# Editing a minibinder against an AraC effector-binding domain

The surface this binder covers is built mostly from β-strands and the loops around them, with nonpolar side chains lying among polar and charged ones. It belongs to an AraC effector-binding domain-containing protein from Rhodococcus, and the sequence shown may be just one domain of that protein.

Target sequence: MSVEFVDLEETWVAGLPVRSPKRALGSLYDTNLERAWSGILNQDIGEPLGSIYTDYVPAIGSYSTQIVGYRTAAGNVRDGHVVARIPAGTYAKFSAVGNFPRVLTTIWKDISHAEENRSFRRAYTGEFEVYPHAYKIEMFVPVDTSGSR

The starting minibinder has 69 residues: SPPPRRRRFFVVLFPNGNAMVVPADLVDAYFESGTISPEAKAVAEIDLTDEDDSGALIEEALRRWRARQ

Predicted complex (target, then binder):
């Protein structure tokens, strides 16, 4: 199994924050996550949807903040939204096809498996998640290249 | 035409060097609720408008904060 690596330019995502969404714990329902997405979708923002995972707790890899929302090239931020940056750099690309929310569990399991097999090391500088269409997710996981030297 | 609306934000810095920009009127609630981790710090305050380059303003705010440490 090989991991696809890509170089990304800096990306900004604005939206609503959700602390420690529970998909990584096997729950298919997270009321806070569903509410945040409803808040974004109801605003009909017209920008590509996306999310970022950041604000990690070092001892617990599943404890992070997910910002769910939209990509903004100019940093244009709607009232009540936060904004976060995904730095330019090298990312491991994963994708999965399936129904939400189950597809989220699938992609995170794939990421965990690749990391466990030492196909790459995660840098935890922020993960970028996009939704090319209703049944597909692409995840860009930042790579720690310092240890590879 | 009227001037662009100014919005006040805090720059919240995480221990790993990442940052999030949070509306000033929401930052206390996010710390209280745990939506922002307790290890994070509000390190700068910035004003943004619809026409501002938020990336440049965030970088400048962080640069000024670091210079004061």
């Amino acid at each position: 199994m090989s991991v696809e690596f890509v170089d990304l330019e800096e990306t900004w995502v604005a939206g609503l924050p959700v602390r420690s969404p529970k998909r990584a714990l096997g729950s298919l329902y997270d009321t806070n996550l569903e509410r945040a997405w409803s808040g974004i979708l109801n605003q009909d923002i017209g920008e590509p949807l996306g999310s970022i995972y950041t604000d990690y707790v070092p001892a617990i890899g599943s404890y992070s903040t997910q910002i769910v929302g939209y990509r903004t090239a100019a940093g244009n931020v709607r009232d009540g939204h936060v904004v976060a940056r995904i730095p330019a750099g090298t990312y491991a690309k994963f994708s999965a096809v399936g129904n939400f929310p189950r597809v989220l569990t699938t992609i995170w399991k794939d990421i965990s498996h690749a990391e466990e097999n030492r196909s790459f090391r995660r840098a935890y500088t922020g993960e970028f998640e996009v939704y090319p269409h209703a049944y597909k997710i692409e995840m860009f996981v930042p790579v720690d290249t310092s240890g590879s030297r | 035409s009227p001037p662009p609306r100014r919005r006040r934000f805090f720059v919240v810095l995480f221990p790993n060097g990442n940052a999030m920009v949070v509306p000033a009127d929401l930052v206390d609630a996010y710390f209280e609720s745990g939506t922002i981790s307790p290890e994070a710090k509000a390190v700068a305050e910035i004003d943004l408008t619809d026409e501002d380059d938020s990336g440049a303003l965030i970088e400048e705010a962080l640069r000024r904060w670091r210079a004061r440490q």

The binder's second strand pairs with the target's backbone at Val83, while its first strand, two helices and loops reach the surrounding surface. Every structure and every effect on binding described here is computed, not measured. Each step edits the current lead, meaning the highest-ranked binder up to that point.

## Isoleucine in place of Ser54

What does isoleucine do in place of Ser54, in the binder's second helix? It comes out ahead in the prediction and gives a new lead. Serine lies against the target's Gly75, whereas isoleucine reaches the target's Val83, plausibly burying more nonpolar surface. Elsewhere, binder Asn18 gains a hydrogen bond to target Arg85.

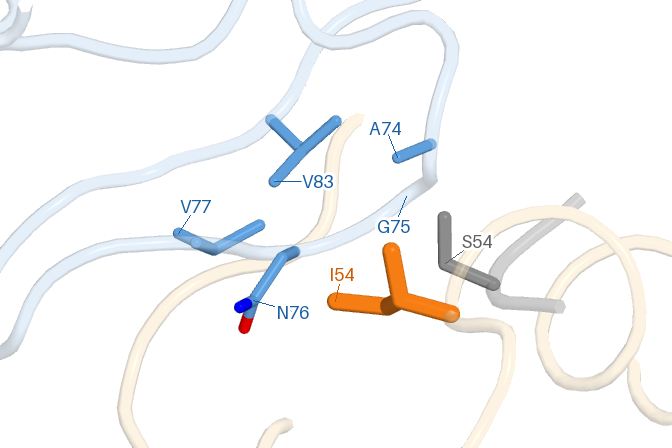
Isoleucine (orange) in place of Ser54 (gray), with target residues including Gly75 and Val83 in blue. These views use one predicted model apiece and draw its polar contacts as dashes; the text follows the consensus of the predictions, so the two can differ.

## Tyrosine in place of Phe14

How does the first strand fare with tyrosine in place of Phe14? The design ranks lower, so phenylalanine stays. The original ring touches the target's Thr54 and Asp55, but tyrosine keeps only Asp55, and hydrogen bonds from binder Asn16 and Asn18 to the target's backbone disappear. The added hydroxyl may be hard to fit without shifting its neighbors.

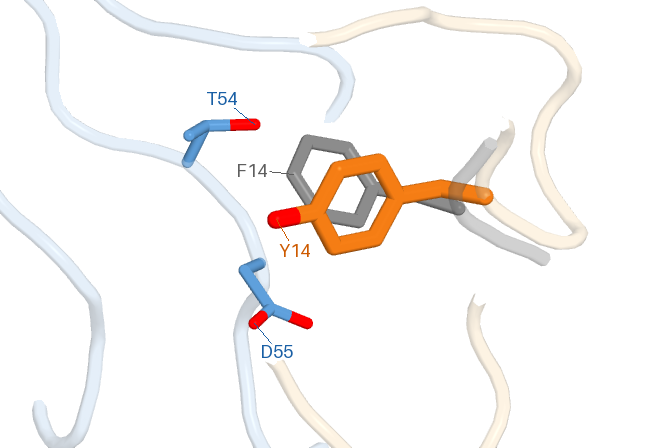
Tyrosine in place of Phe14, with the target's Thr54 and Asp55.

## Leucine in place of Ile58

Does leucine in place of Ile58, in the second helix, make a difference? The edit is predicted to be neutral and is not kept. Both isomers rest against the target's Trp12, which seems indifferent to where the side chain branches. Binder Asn18 loses its hydrogen bonds to target Arg85 at no evident cost.

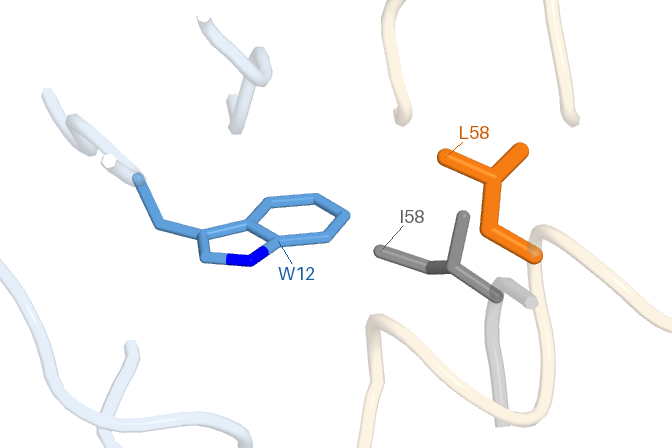
Leucine in place of Ile58, with the target's Trp12.

## Valine in place of Ile58

What about valine in place of Ile58? This version scores above the current lead and replaces it. Valine is a carbon smaller and still meets the target's Trp12. Binder Arg7, Gly17 and Tyr30 gain contacts with target Gly75, Arg85 and Val82 respectively, although binder Val21 loses its packing against target Val83. A smaller side chain may let the whole binder settle differently.

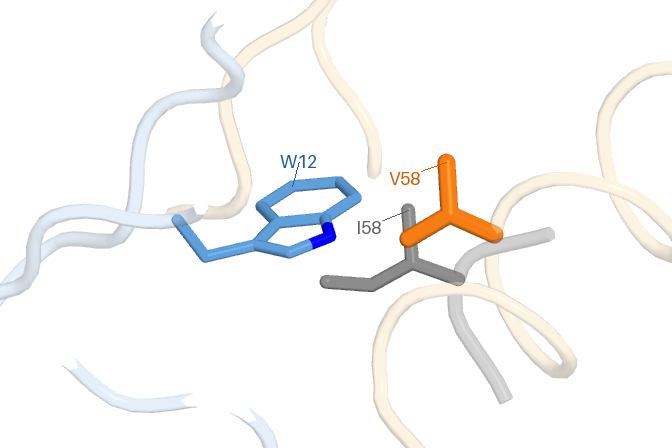
Valine in place of Ile58, with the target's Trp12.

## Leucine in place of Thr49

What follows from leucine in place of Thr49, in a binder loop? The ranking holds about level, and threonine remains. Threonine only grazes the target's Gly75, and leucine does no more at the target's Ala74, so the extra hydrophobic surface probably goes unused. Nearby contacts reshuffle, with binder Leu48 meeting target Ala74 and binder Arg7 losing its salt bridge to target Asp79.

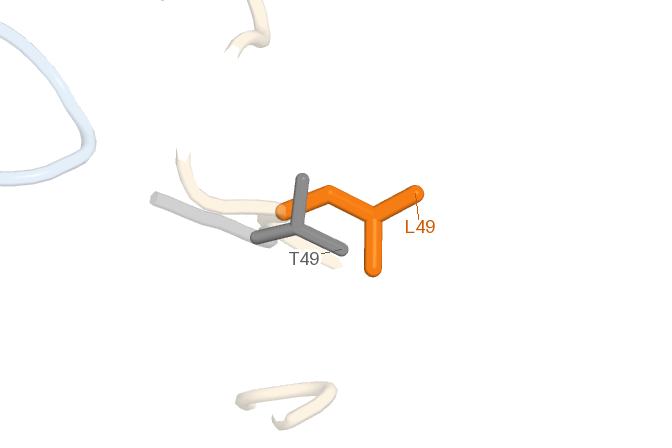
Leucine in place of Thr49, with no target residue near enough to be drawn.

## Tyrosine in place of Val22

How does the second strand respond to tyrosine in place of Val22? The edit is predicted to be deleterious and is dropped. Either residue touches the target's Val82, but with tyrosine, binder Phe14, Gly17 and Asn18 lose contacts with target Thr54, Arg85 and Pro87 respectively. The large ring may nudge the binder's strands out of position.

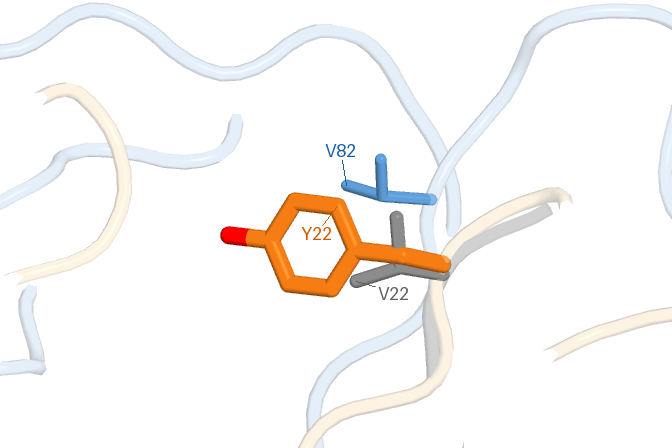
Tyrosine in place of Val22, with the target's Val82.

## Asparagine in place of Ile36, glutamate in place of Asp50

What happens in the loops with asparagine in place of Ile36 and glutamate in place of Asp50? The pair comes out behind in the prediction, and neither is kept. Position 36 stays at the fringe of the interface, while the longer glutamate settles against the target's Asn76. Binder Arg7 loses its hydrogen bond to target Gly75, and binder Pro23 leaves target Gly80. Either edit could be responsible.

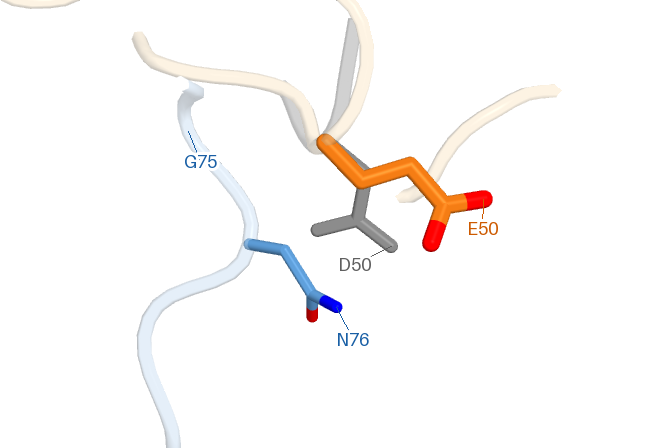
Glutamate in place of Asp50, with the target's Gly75 and Asn76.

## Leucine in place of Met20

Where does leucine in place of Met20, in the second strand, leave the design? It ranks about the same, so the current lead keeps methionine. Both side chains cover the target's Ile67, Val82 and Ala84, suggesting that this nonpolar patch accepts either a flexible or a branched hydrophobic residue of this size.

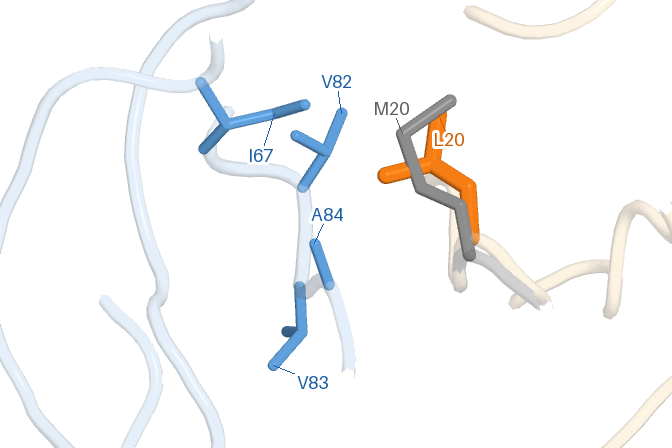
Leucine in place of Met20, with the target's Ile67, Val82, Val83 and Ala84.

## Glutamate in place of Ile54

What is the effect of glutamate in place of Ile54 in the second helix? The design scores far below the current lead, and isoleucine stays. In the lead, isoleucine touches the target's Trp12 and Val83, but glutamate retains only Val83. Binder Gly17, Met20 and Asp52 also lose contacts. A likely reason is the cost of pulling a carboxylate out of water and into nonpolar surroundings.

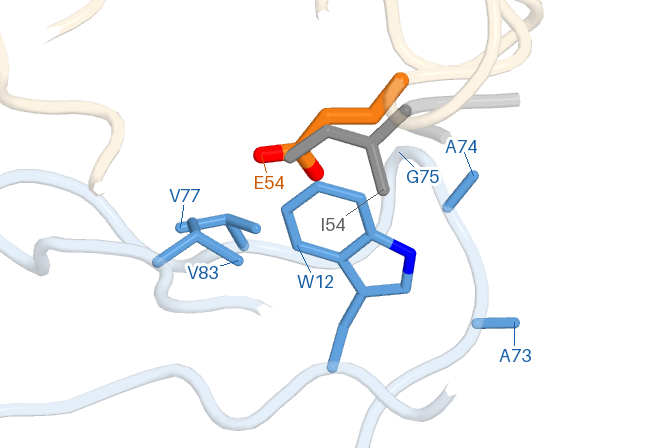
Glutamate in place of Ile54, with target residues including Trp12 and Val83.

## Asparagine in place of Ile36, phenylalanine in place of Val58

How does asparagine in place of Ile36 combine with phenylalanine in place of Val58? Together they rank far lower and are discarded. The loop asparagine only brushes the target. In the helix, phenylalanine keeps the contact with target Trp12 and extends to target Arg85, which loses its hydrogen bond to binder Gly17. Crowding by the ring is plausible, but neither edit is tested alone.

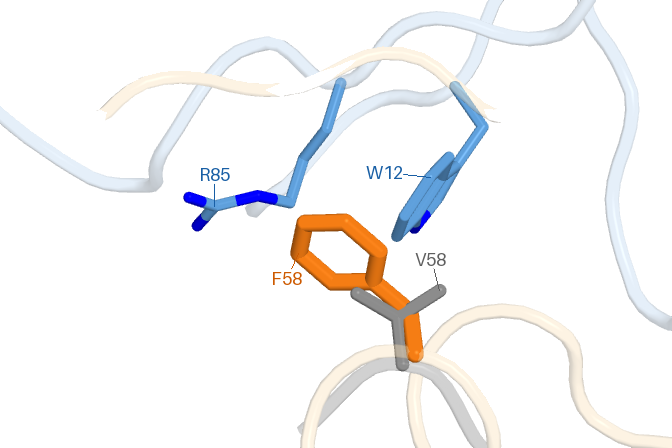
Phenylalanine in place of Val58, with the target's Trp12 and Arg85.

## Arginine in place of Phe14, lysine in place of Ser37

What comes of two positive charges, arginine in place of Phe14 and lysine in place of Ser37? The pair is predicted to be strongly deleterious, leaving the lead unchanged. From the first strand, arginine forms a salt bridge with target Asp55 and a hydrogen bond to target Thr54. In the loop, lysine touches that same aspartate but lacks serine's hydrogen bonds to it. Charge pairing may not repay the loss of those bonds and of the nonpolar ring, though the two edits cannot be separated.

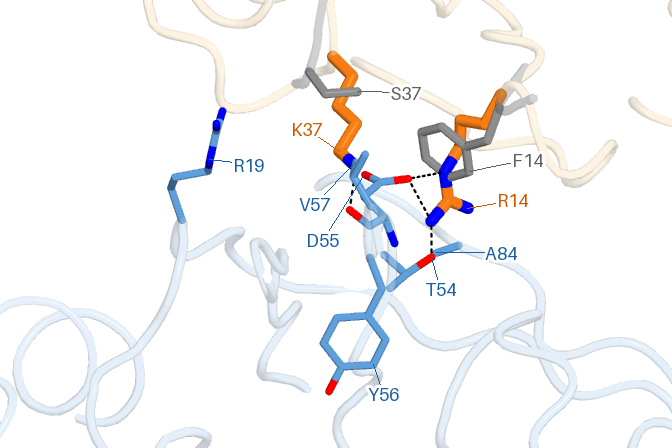
Arginine in place of Phe14 and lysine in place of Ser37, with target residues including Thr54 and Asp55.

## Tryptophan in place of Asn18

How does tryptophan do in place of Asn18, in the second strand? It comes out behind in the prediction, so asparagine is retained. Asparagine hydrogen-bonds to the backbone of the target's Arg85 and Thr125, and to that arginine's side chain. Tryptophan spreads over the target's Ile52, Pro87, Thr125, Gly126 and Pro142 and bonds to Thr125, but gives up the Arg85 bonds. Well-placed polar groups seem to matter more here than broad coverage.

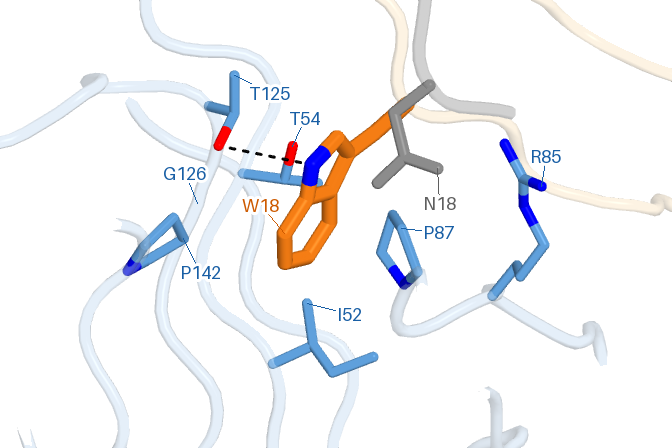
Tryptophan in place of Asn18, with target residues including Ile52, Arg85, Pro87 and Thr125.

## Leucine in place of Glu39

Does leucine in place of Glu39, in a loop, move the ranking? Not appreciably, and the edit is set aside. Glutamate skims the target's Val57 and Pro58, while leucine sits more firmly on the proline. That contact may be too peripheral to count for much.

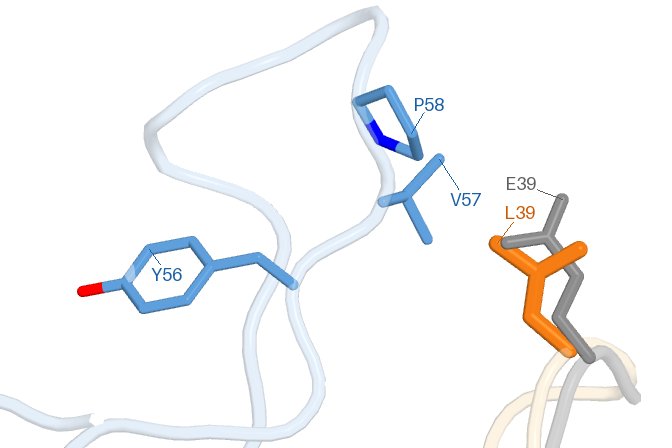
Leucine in place of Glu39, with the target's Tyr56, Val57 and Pro58.

## Isoleucine in place of Phe14, alanine in place of Ile36

What if two side chains shrink, with isoleucine in place of Phe14 and alanine in place of Ile36? The result scores about level with the current lead, which stands. Isoleucine preserves the first strand's contacts with the target's Thr54 and Asp55, and the loop alanine, like its predecessor, hardly reaches that aspartate. In this combination at least, position 14 appears not to need an aromatic ring.

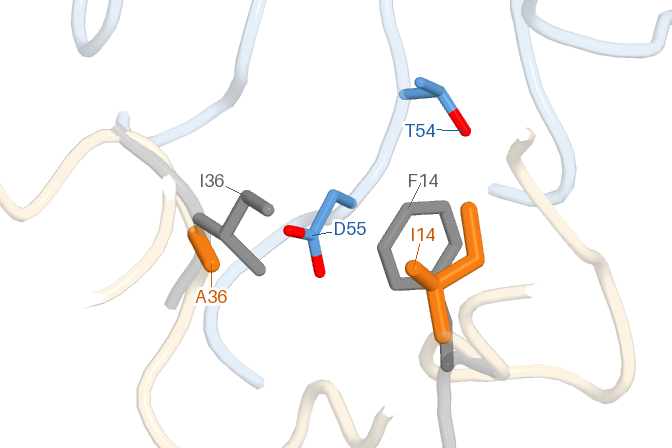
Isoleucine in place of Phe14 and alanine in place of Ile36, with the target's Thr54 and Asp55.

## Leucine in place of Asp53

What does leucine in place of Asp53 do in the loop before the second helix? It is predicted to be neutral and is not carried forward. Both residues make only glancing contact with the target's Ala73, which may explain the tolerance. Binder Ile54 gains contacts with target Ala73 and Ala74, yet these bring no clear advantage.

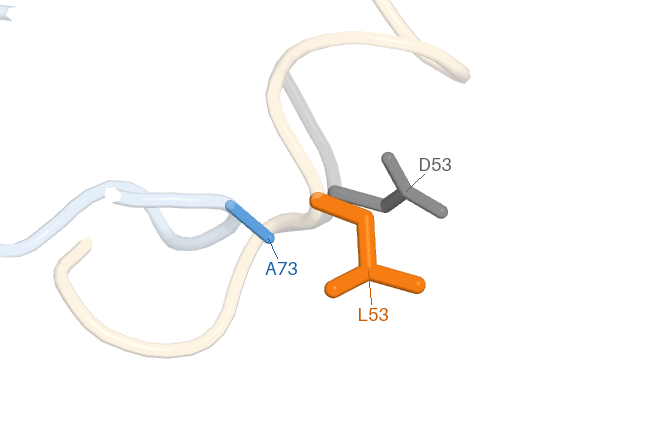
Leucine in place of Asp53, with the target's Ala73.

## Tyrosine in place of Asn18, isoleucine in place of Val22

How does the second strand take tyrosine in place of Asn18 along with isoleucine in place of Val22? The design falls far behind in the prediction, and both edits are dropped. Tyrosine keeps the hydrogen bond to the backbone of target Arg85 but loses those to its side chain and to target Thr125. Isoleucine meets target Val82 as valine does, while binder Phe14, Gly17 and Met20 lose contacts. Blaming bulk at 18 would fit the tryptophan result, although isoleucine may contribute.

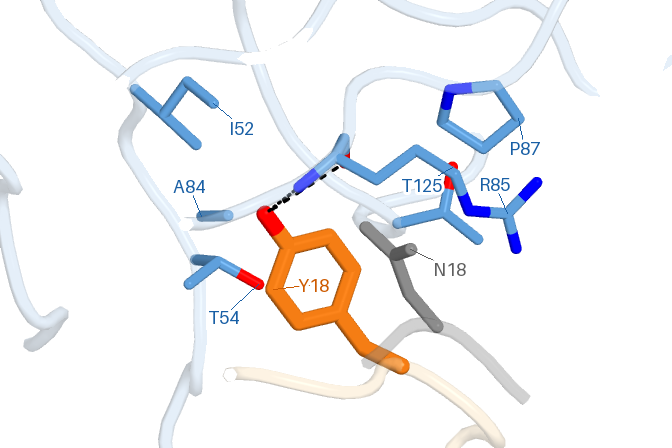
Tyrosine in place of Asn18, with target residues including Thr54, Ala84, Arg85 and Thr125.

## Threonine in place of Arg5, valine in place of Glu39

What happens when two loop charges go, with threonine in place of Arg5 and valine in place of Glu39? The design ranks alongside the current lead, and neither edit is adopted. Position 5 gives up a salt bridge to target Asp79 and finds no lasting substitute, while valine rests on target Val57. Both effects may be small, or they may cancel.

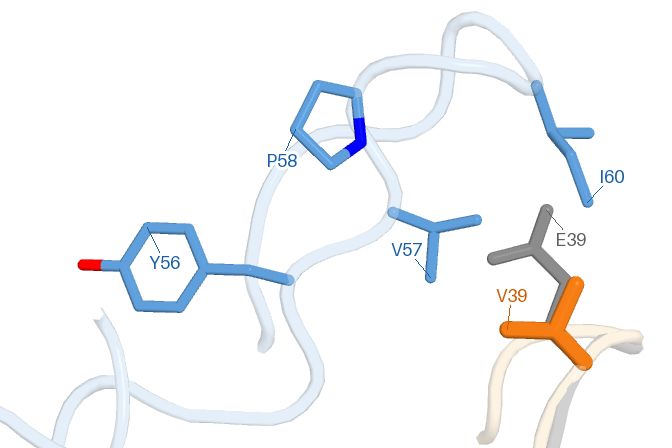
Valine in place of Glu39, with the target's Tyr56, Val57, Pro58 and Ile60.

## Isoleucine in place of Leu26

How does isoleucine in place of Leu26, in the first helix, compare? The prediction is essentially unchanged, so leucine stays. Leucine lies against the target's Gly80, which isoleucine scarcely reaches. Close packing at this spot therefore seems dispensable.

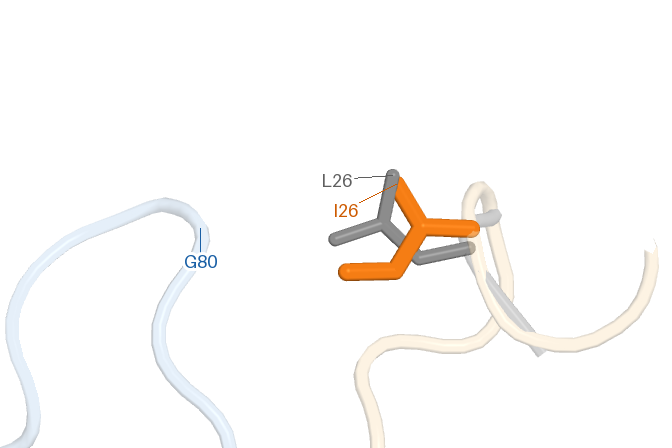
Isoleucine in place of Leu26, with the target's Gly80.

## Serine in place of Asn16, isoleucine in place of Val21

What results from serine in place of Asn16 and isoleucine in place of Val21? The pair is predicted to be beneficial, and both enter the lead. In the loop, serine trades a hydrogen bond to the backbone of target Tyr124 for packing against target Thr125. In the second strand, isoleucine keeps the backbone pairing with target Val83 and also packs against it, plausibly through its extra carbon. Binder Asn18 gains a hydrogen bond to target Thr54, while binder Arg7 loses its salt bridge to target Asp79. Neither edit can be credited alone.

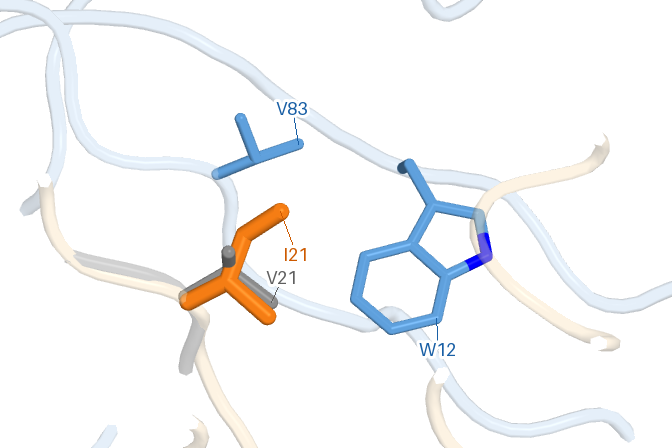
Isoleucine in place of Val21, with the target's Trp12 and Val83.

## What this target wants from a binder

The best design overall carries Ser16, Ile21, Ile54 and Val58. It ranks far higher than the start, and its interface is predicted with confidence.

Final sequence: SPPPRRRRFFVVLFPSGNAMIVPADLVDAYFESGTISPEAKAVAEIDLTDEDDIGALVEEALRRWRARQ

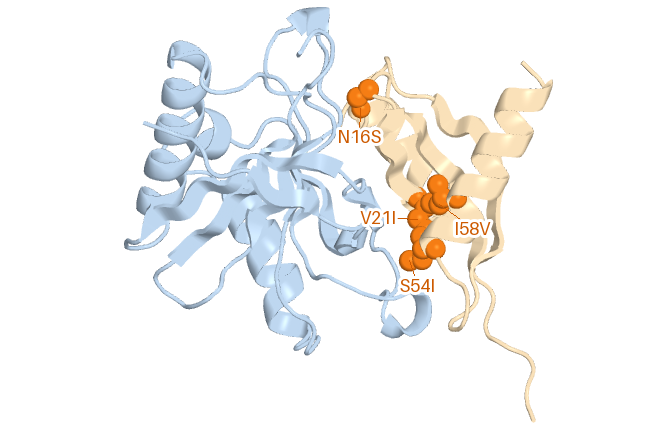
The final complex, with the target in pale blue, the binder in pale orange and side chains that differ from the start as orange spheres.

The predictions favor a binder strand that pairs with the target's backbone at Val83 and Arg85 and carries moderately sized nonpolar side chains. That means methionine or leucine at binder position 20, over the target's Ile67, Val82 and Ala84, and valine at 22. Isoleucine at 21 is favored in company with serine at 16. In the second helix, isoleucine at 54 and the smaller valine at 58 suit the surface around the target's Trp12.

The preferred polar contacts come from compact residues, with binder Asn18 bonding to target Thr54, Arg85 and Thr125, and binder Ser37 to target Asp55. Beside them, binder position 14 does best with a nonpolar side chain. The edits tried at 5, 26, 39, 49 and 53 make little predicted difference.

The predictions argue against glutamate at 54, tyrosine at 14 or 22, and large aromatic rings at 18. Phenylalanine at 58, asparagine at 36, glutamate at 50 and positive charges at 14 and 37 are also suspect, though each appears only in a paired edit. Across this surface, the modelled advantage goes to side chains that fit closely, and simply touching more of the target is not enough.